Designing a minibinder against a Croceitalea toxin

Target, a Croceitalea toxin or possibly one domain of it: MGNNKLKSFLLSNDADADLDKIFDYTEAEHDFNQAVKYFSDLDNLFEQLVKNPNLGKERKEIRKSIYSIVEQEHIIFYEIREEYVLIARVLHGRRDIPKFIK

Starting binder, 91 residues: MSREEKFPEEYKEVKREFRRKYKKLRSFPKSAKKEIVEISEEIFDLIDEKGPNFDIDDVEKIVSKTKNPKVKKFFEELLELFKVMKRELER

The predicted pose of the binder on its target:
């Protein structure tokens, strides 16, 4: 942890679209404030991954360099790049996601 | 259209703008983002309760709780949208 050269996180276009769908769903099922709070929770998790990218589980069976971590109802797939964490997908974690990813 | 008929769509537009502005805050300090979420919750709870009859002065009071210039600026921009909404509801 003391030798971490990561400076930021970035969202893939797919992850950004995933987050938009999650916001819409959360607002519809709960309310706007809960959707904002969940975005905040995810944002905090992404910042935690910048500080400690090995928090997630390595998923070599899916793709080399990919990791996953669960937050509430979703599984976040990310890659550790040279100076940033790339958030690759944010998918509903209660489904058979390896089949969808693969 | 009556105020009650206009309010849902006008309020939805303010919420869309909040969402767009919030997404741009990924580079903001964690404490500023936390304060924005807390203040926004209080504002949107107030407006959910009052409906189209909400008082802009009460929203301004909530915004005045922050001393952080970045947070204050974020809500000053949003407050202008609430003021536009109030004017549209009165037409």
């Amino acid at each position: 942890m003391g030798n971490n050269k990561l400076k930021s996180f970035l969202l893939s276009n797919d992850a950004d679209a995933d987050l938009d769908k999650i916001f819409d769903y959360t607002e519809a099922e709960h309310d706007f404030n809960q959707a904002v709070k969940y975005f905040s929770d995810l944002d905090n998790l992404f910042e935690q991954l910048v500080k400690n990218p090995n928090l997630g589980k390595e998923r070599k069976e899916i793709r080399k360099s990919i990791y996953s971590i669960v937050e509430q109802e979703h599984i976040i797939f990310y890659e550790i790049r040279e100076e940033y964490v790339l958030i690759a997908r944010v998918l509903h974690g209660r489904r058979d996601i390896p089949k969808f990813i693969k | 259209m009556s105020r009650e008929e206009k309010f849902p769509e006008e309020y939805k537009e303010v919420k869309r703008e909040f969402r767009r502005k919030y997404k741009k805050l990924r580079s903001f300090p964690k404490s500023a983002k936390k304060e924005i979420v807390e203040i926004s919750e209080e504002i949107f709870d107030l407006i959910d309760e009052k409906g189209p009859n909400f008082d802009i002065d009460d929203v301004e009071k909530i915004v005045s709780k922050t001393k952080n210039p970045k947070v204050k600026k974020f809500f000053e921009e949003l407050l202008e949208l609430f003021k536009v909404m109030k004017r549209e509801l009165e037409r």

The site on the target is mostly helical. It combines a hydrophobic patch (F23, F32, V36, F39) with two acidic stretches (D16, D20, D24, E27 and D43, E47), while F9 and L11 contribute from a strand. The binder faces it with helices 1 and 2. All structures and binding effects here come from computational prediction, not from experiment. Each step modifies the current lead, initially the starting binder.

Step 1. R19Y/K33N/F44W. Binder R19 pairs with target D20 and D24, K33 pairs with target D43 and E47, and F44 rests on target F32. With these changes in place, the binder is predicted to bind far worse, and the lead stays. No reliable pose emerges. Removing positive charge opposite both acidic stretches is a likely cause, though the bulkier W44 may contribute.

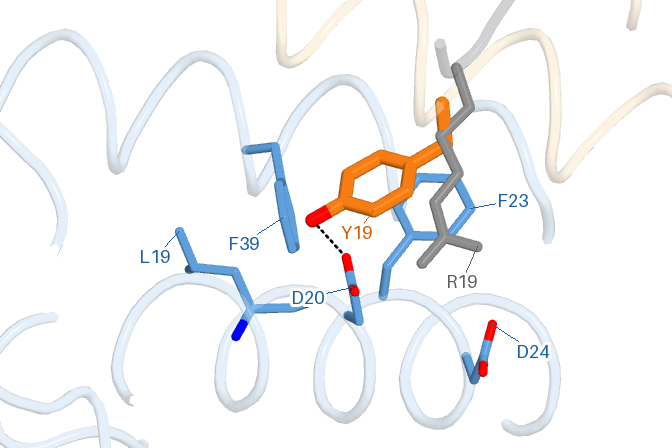
R19Y near target D20, F23 and D24, with the old side chain gray, the new one orange and target residues blue. These views use one predicted model apiece and draw its polar contacts as dashes; some don't hold up in repeat predictions, and the text doesn't count them.

Step 2. F28L/K30R/L89V. Binder K30, on helix 2, only grazes target N44; F28 in a loop and L89 on helix 4 make no lasting contact. As modeled, the changes enhance binding, and all three enter the current lead. R30 now lies against N44, while binder R19 gains packing on target F39, and R26 and K33 on target D43. Binder R19 loses its hydrogen bond to the target D20 backbone, and V37 leaves target V36. Arginine's longer reach may help, but its effect is not isolated.

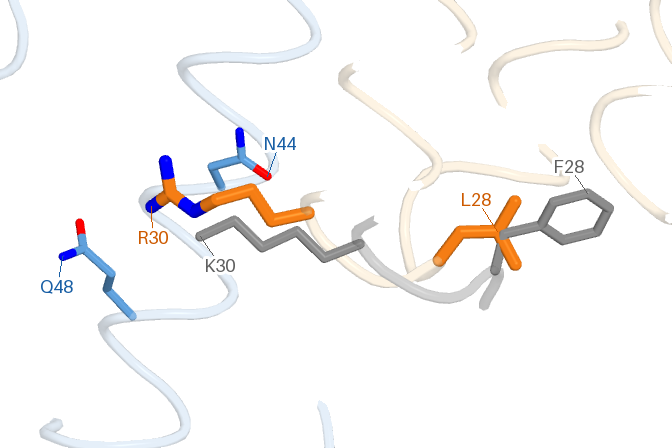
K30R and F28L, with target N44 and Q48.

Step 3. K15D/R30L/S40N/F44N. Binder K15 and F44 both lean on target F32, R30 meets target N44, and S40 brushes target N33 and V36. The computed verdict is severe impairment, so the lead stands. The variant has no dependable placement. Short polar side chains at 15 and 44 probably cover the F32 ring poorly.

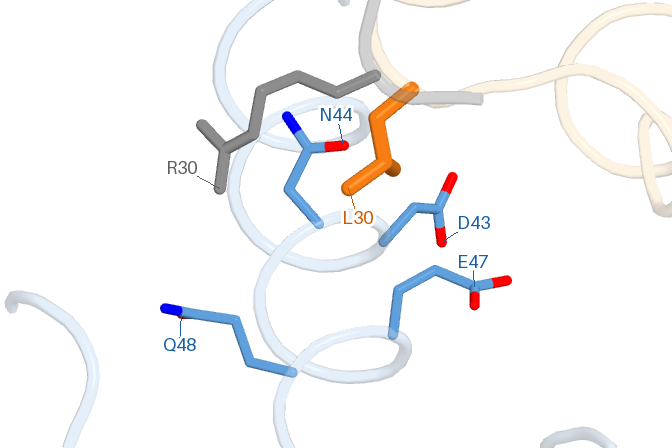
R30L overlaid on the lead's pose, with target D43, N44, E47 and Q48.

Step 4. K15R/S40P/D45Y. Binder K15 touches target F32, S40 skims target N33 and V36, and D45 hydrogen-bonds to N33. The predicted interface is much less stable, and the changes are dropped. R15 keeps F32 and adds a salt bridge to target E27, but Y45 loses N33, and binder R30 and K33 give up contacts with target N44. Proline lacks a backbone NH and may distort helix 2, which would explain losses along its length.

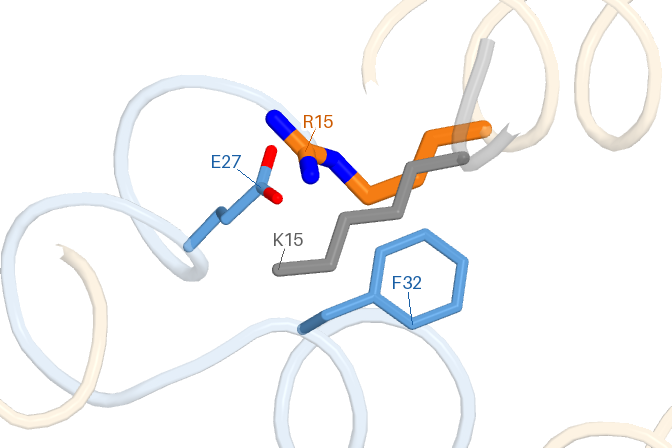
K15R beside target E27 and F32.

Step 5. R19D/R30N/F44Y. Binder R19 bridges target D20 and D24 and lies on F23 and F39; binder R30 and F44 meet target N44 and F32. This variant is expected to bind far more loosely and is set aside. Its pose is unresolved. An aspartate facing two target aspartates plausibly turns attraction into repulsion.

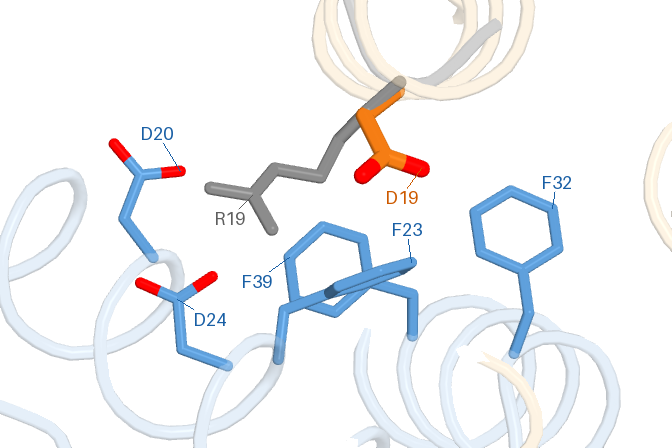
R19D overlaid on the lead's pose, with target D20, F23, D24 and F39.

Step 6. K23Y/R26Y/S40T/F44S. On helix 1, binder K23 pairs with target D16 and D20, while R26 pairs with target D43 and lies across F9 and L11. Binder S40 grazes target N33 and V36, and F44 covers target F32. Modeling suggests a large loss of affinity, leaving the lead unchanged. No trustworthy pose is found. The tyrosines cannot replace the salt bridges, and serine is probably too small to cover F32.

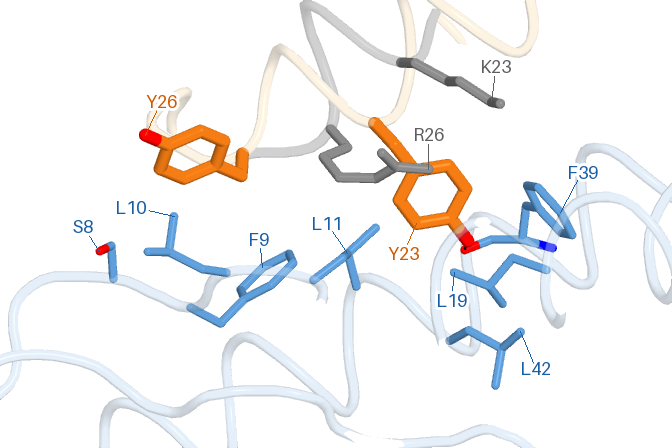
R26Y and K23Y, with target F9, L11, L19 and F39.

Step 7. Y22V/R30F/F44L. Binder Y22, on helix 1, sits against target F39 and hydrogen-bonds to D43; binder R30 and F44 contact target N44 and F32. With this set, predicted binding is far worse, and the lead holds. The new contacts cannot be assigned. Valine has neither tyrosine's reach nor its hydroxyl, and phenylalanine may suit the polar surface around N44 poorly.

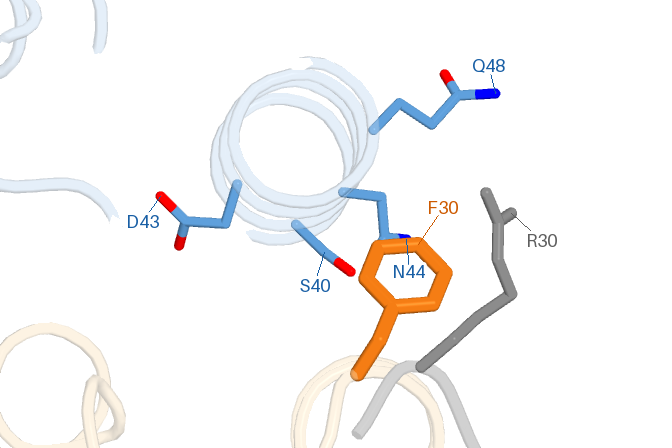
R30F overlaid on the lead's pose, with target S40, D43, N44 and Q48.

Step 8. K15Q/R26K/S40D/F44Y. Binder K15 and F44 share target F32, R26 spans target F9, L11 and D43, and S40 lightly meets target N33 and V36. In the model, the combination greatly impairs binding and is not kept. The binder finds no settled position. Lysine preserves the charge at 26 but lacks arginine's flat guanidinium group, which may matter, as may the more negative charge at 15 and 40.

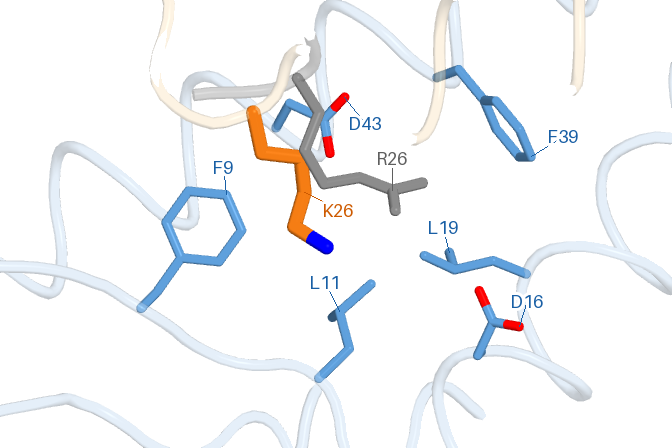
R26K overlaid on the lead's pose, with target F9, L11 and D43.

Step 9. K12Q/F18W/S27H/E76L. Binder F18, on helix 1, contacts target F32 and V36, and loop residue S27 just reaches target E47; K12 and E76 have no regular partner on the target. The computed verdict is improvement, and this becomes the current lead. W18 adds target F23, H27 settles on target F9, and binder V37 regains target V36. Q12 only brushes target E27, and L76 makes no steady contact. The larger rings at 18 and 27 likely cover more hydrophobic surface, though neither is tested alone.

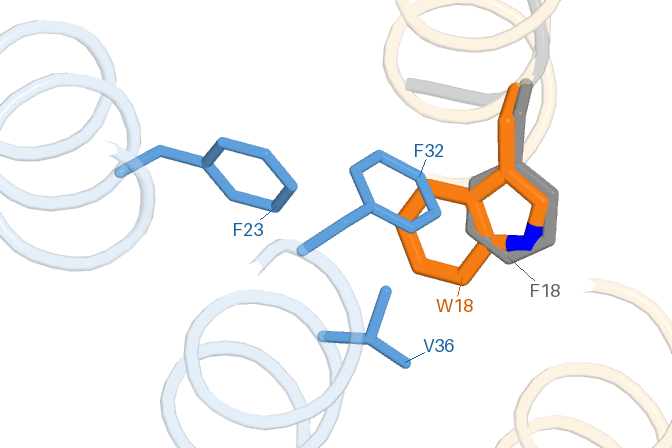
F18W with target F23, F32 and V36.

Step 10. Q12E/K33R/E41V/D55L. Binder Q12 grazes target E27, K33 contacts target D43 and hydrogen-bonds to N44, and E41 rests on target N33; loop residue D55 has no stable contact. The modeled interface is less stable, so the lead remains. E12 puts a negative charge near E27, R33 trades D43 and N44 for a salt bridge to target E47, and V41 touches target N33 and K37. Repulsion and the lost N44 bond may outweigh the gains.

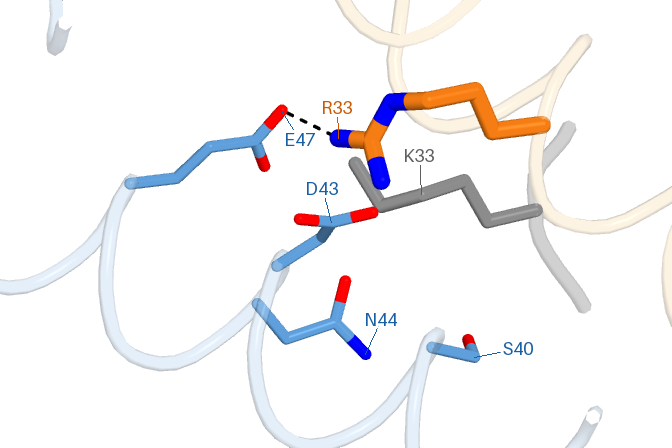
K33R with target S40, D43, N44 and E47.

Step 11. R19E/Y22L/R30K/F44Y. Binder R19 pairs with target D20 and D24, Y22 engages target F39 and D43, and R30 and F44 meet target N44 and F32. The variant is predicted to bind much more loosely and is discarded. It yields no credible pose. As in step 5, an acid at 19 probably repels the target's acids, and leucine cannot hydrogen-bond to D43 through its side chain.

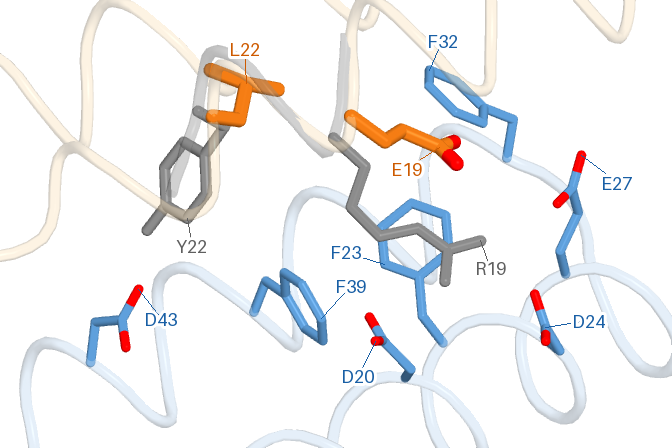
R19E and Y22L overlaid on the lead's pose, with target D20, D24, F39 and D43.

Step 12. K23V/R26Y/F44Y. Binder K23 forms salt bridges with target D16 and D20, R26 forms one with target D43, and F44 lies on target F32. Modeling indicates a steep drop in affinity, and the lead is retained. The binding geometry is uncertain. As in step 6, neutralizing both 23 and 26 likely weakens helix 1's attraction to this acidic surface.

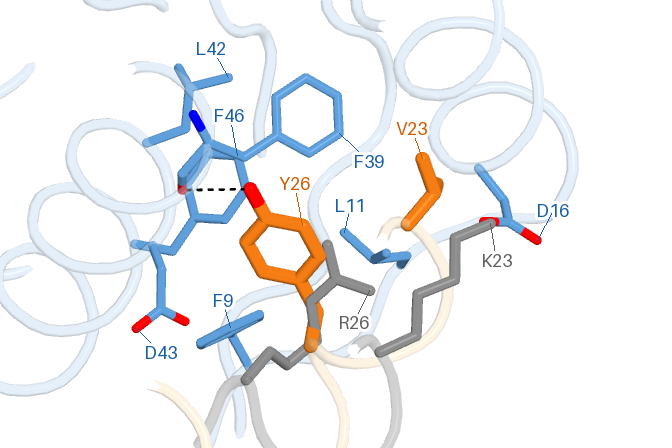
R26Y and K23V, with target F9, L11, D16 and D43.

Step 13. K23R/R26N/R30E/F44Y. Binder K23 holds target D16 and D20, R26 spans target F9, L11 and D43, and R30 and F44 touch target N44 and F32. With these replaced, expected binding is far worse, and the lead stays. The pose shifts: R23 takes over L11 and D43, and binder R20 takes D16 and D20. N26 and E30 are nearly or wholly disengaged, and binder W18 and Y22 lose target F23 and F39, respectively. Y44 still covers F32, so the lost arginines seem the likelier cause.

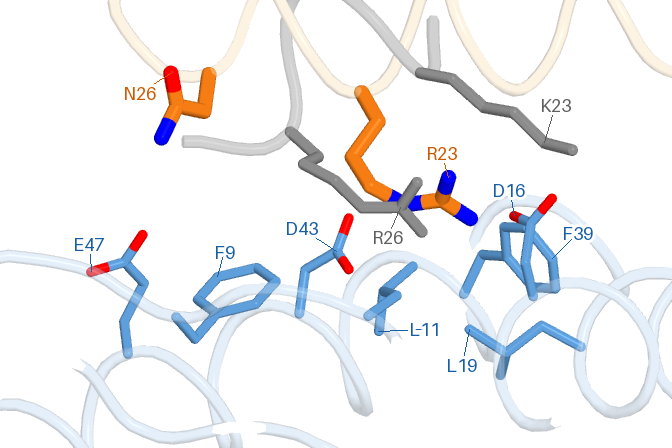
K23R and R26N, with target L11, D16, F39, D43 and E47.

Step 14. W18F/L25V/H27Q. Binder W18 covers target F23, F32 and V36, H27 touches target F9, and L25, on helix 1, has no consistent contact. As modeled, the changes impair binding and are not carried forward. F18 misses F23, and binder V37 loses V36, while Q27 keeps F9 and hydrogen-bonds to its backbone. This mirrors step 9 and supports tryptophan at 18 without isolating it.

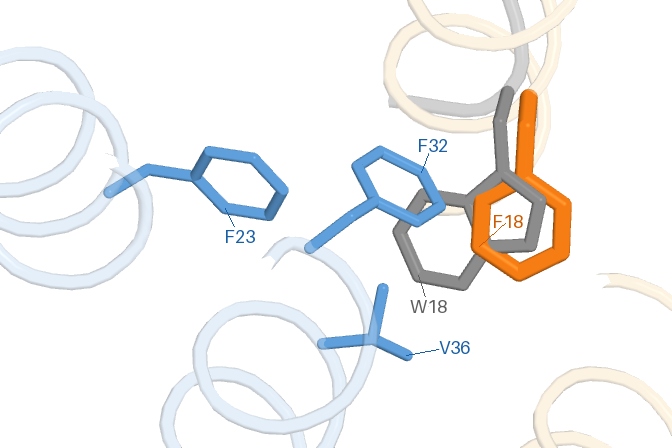
W18F with target F23, F32 and V36.

Step 15. Y22T/R26V/V37W. Binder Y22 and R26 both bond to target D43, and V37, on helix 2, sits on target V36 and K37. The predicted verdict is strong impairment, so the lead stands. T22 disengages, and V26 keeps target F9 and L11 but loses D43. W37 spreads across target V36, F39, S40 and D43, yet this packing apparently cannot offset the losses on helix 1.

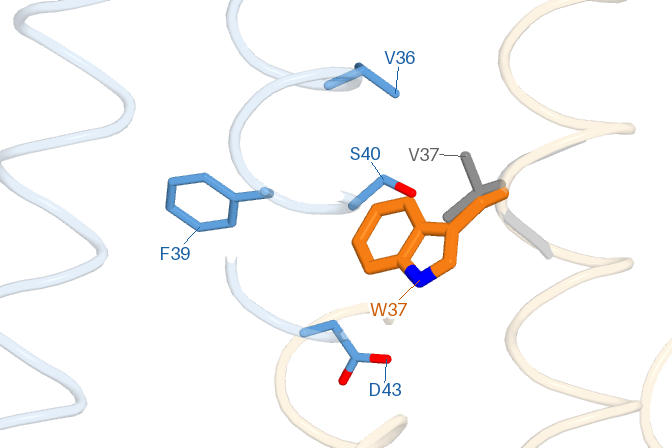
V37W with target V36, F39, S40 and D43, the earlier binder overlaid on the variant's pose.

Step 16. R19K/E41N/F44L. Binder R19 contacts target D20, D24, F23 and F39, while E41 and F44 rest on target N33 and F32. The computed interface is far less stable, and the set is dropped. K19 keeps F23 and D24 and adds target E27, but loses D20 and F39. N41 moves to target K37, L44 touches F32 and N33, and binder H27 and K33 shed contacts. Charge alone may be insufficient at 19, although the other changes could share responsibility.

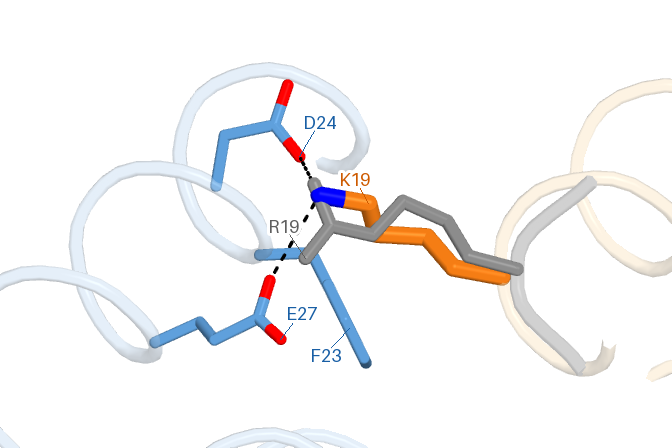
R19K with target F23, D24 and E27, the earlier binder overlaid on the variant's pose.

Step 17. Y22F/H27A/E41D. Binder Y22 lies on target F39 and hydrogen-bonds to D43; binder H27 and E41 touch target F9 and N33. This variant is predicted to bind far more loosely and does not replace the lead. The binder moves, with F22 occupying target F23, F32 and V36 as binder W18 loses F23 and V36. A27 leaves F9, and D41 leaves N33. The tyrosine hydroxyl may help hold helix 1 in register, though the two shortened side chains could also permit the slip.

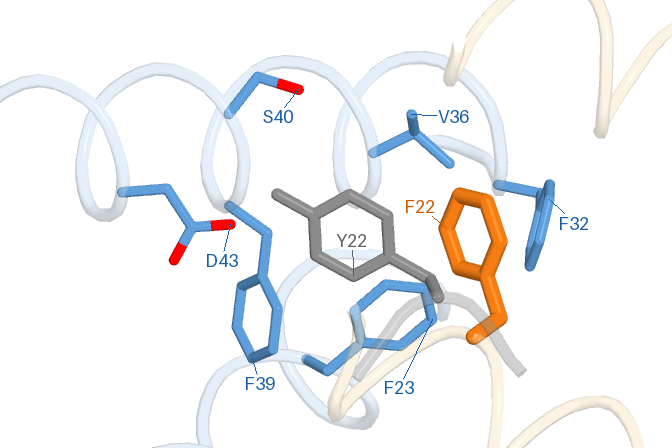
Y22F with target F23, F32, V36, F39 and D43.

The best design is the lead from step 9, carrying K12Q/F18W/S27H/F28L/K30R/E76L/L89V. It is predicted to bind far better than the starting binder, with a confidently modeled interface.

Final binder: MSREEKFPEEYQEVKREWRRKYKKLRHLPRSAKKEIVEISEEIFDLIDEKGPNFDIDDVEKIVSKTKNPKVKKFFLELLELFKVMKREVER

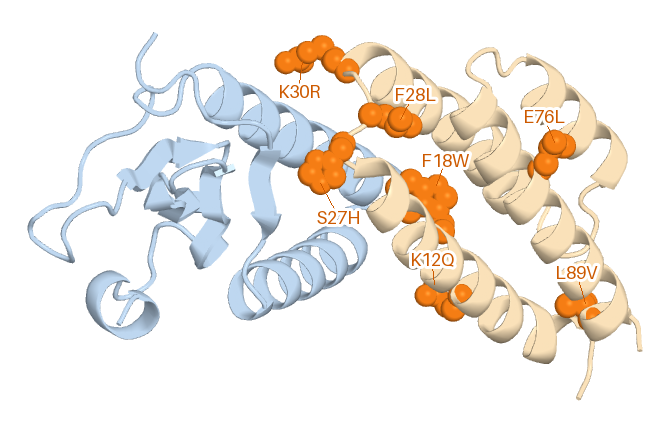
The final complex, with the target pale blue, the binder pale orange and side chains that differ from the start as orange spheres.

Since changes always come in groups, preferences at single positions are inferences. The predictions favor a helix 1 that combines aromatic rings with long basic side chains. Tryptophan at 18 covers target F23, F32 and V36, and tyrosine at 22 links target F39 and D43. Arginine at 19 and lysine at 23 match the target's D16, D20 and D24, arginine at 26 reaches target D43, F9 and L11, and lysine at 15 meets target E27 and F32.

Beyond that helix, the favored binder places H27 on target F9, R30 and K33 on target N44, V37 on target V36, E41 and D45 on target N33, and F44 on target F32. The predictions disfavor sets that put acids at 12, 15 or 19, strip charge from 23 and 26, replace Y22 or put proline within helix 2. Even conservative swaps such as R19K and Y22F deserve caution, because these positions appear to supply polar bonds and hydrophobic packing at once.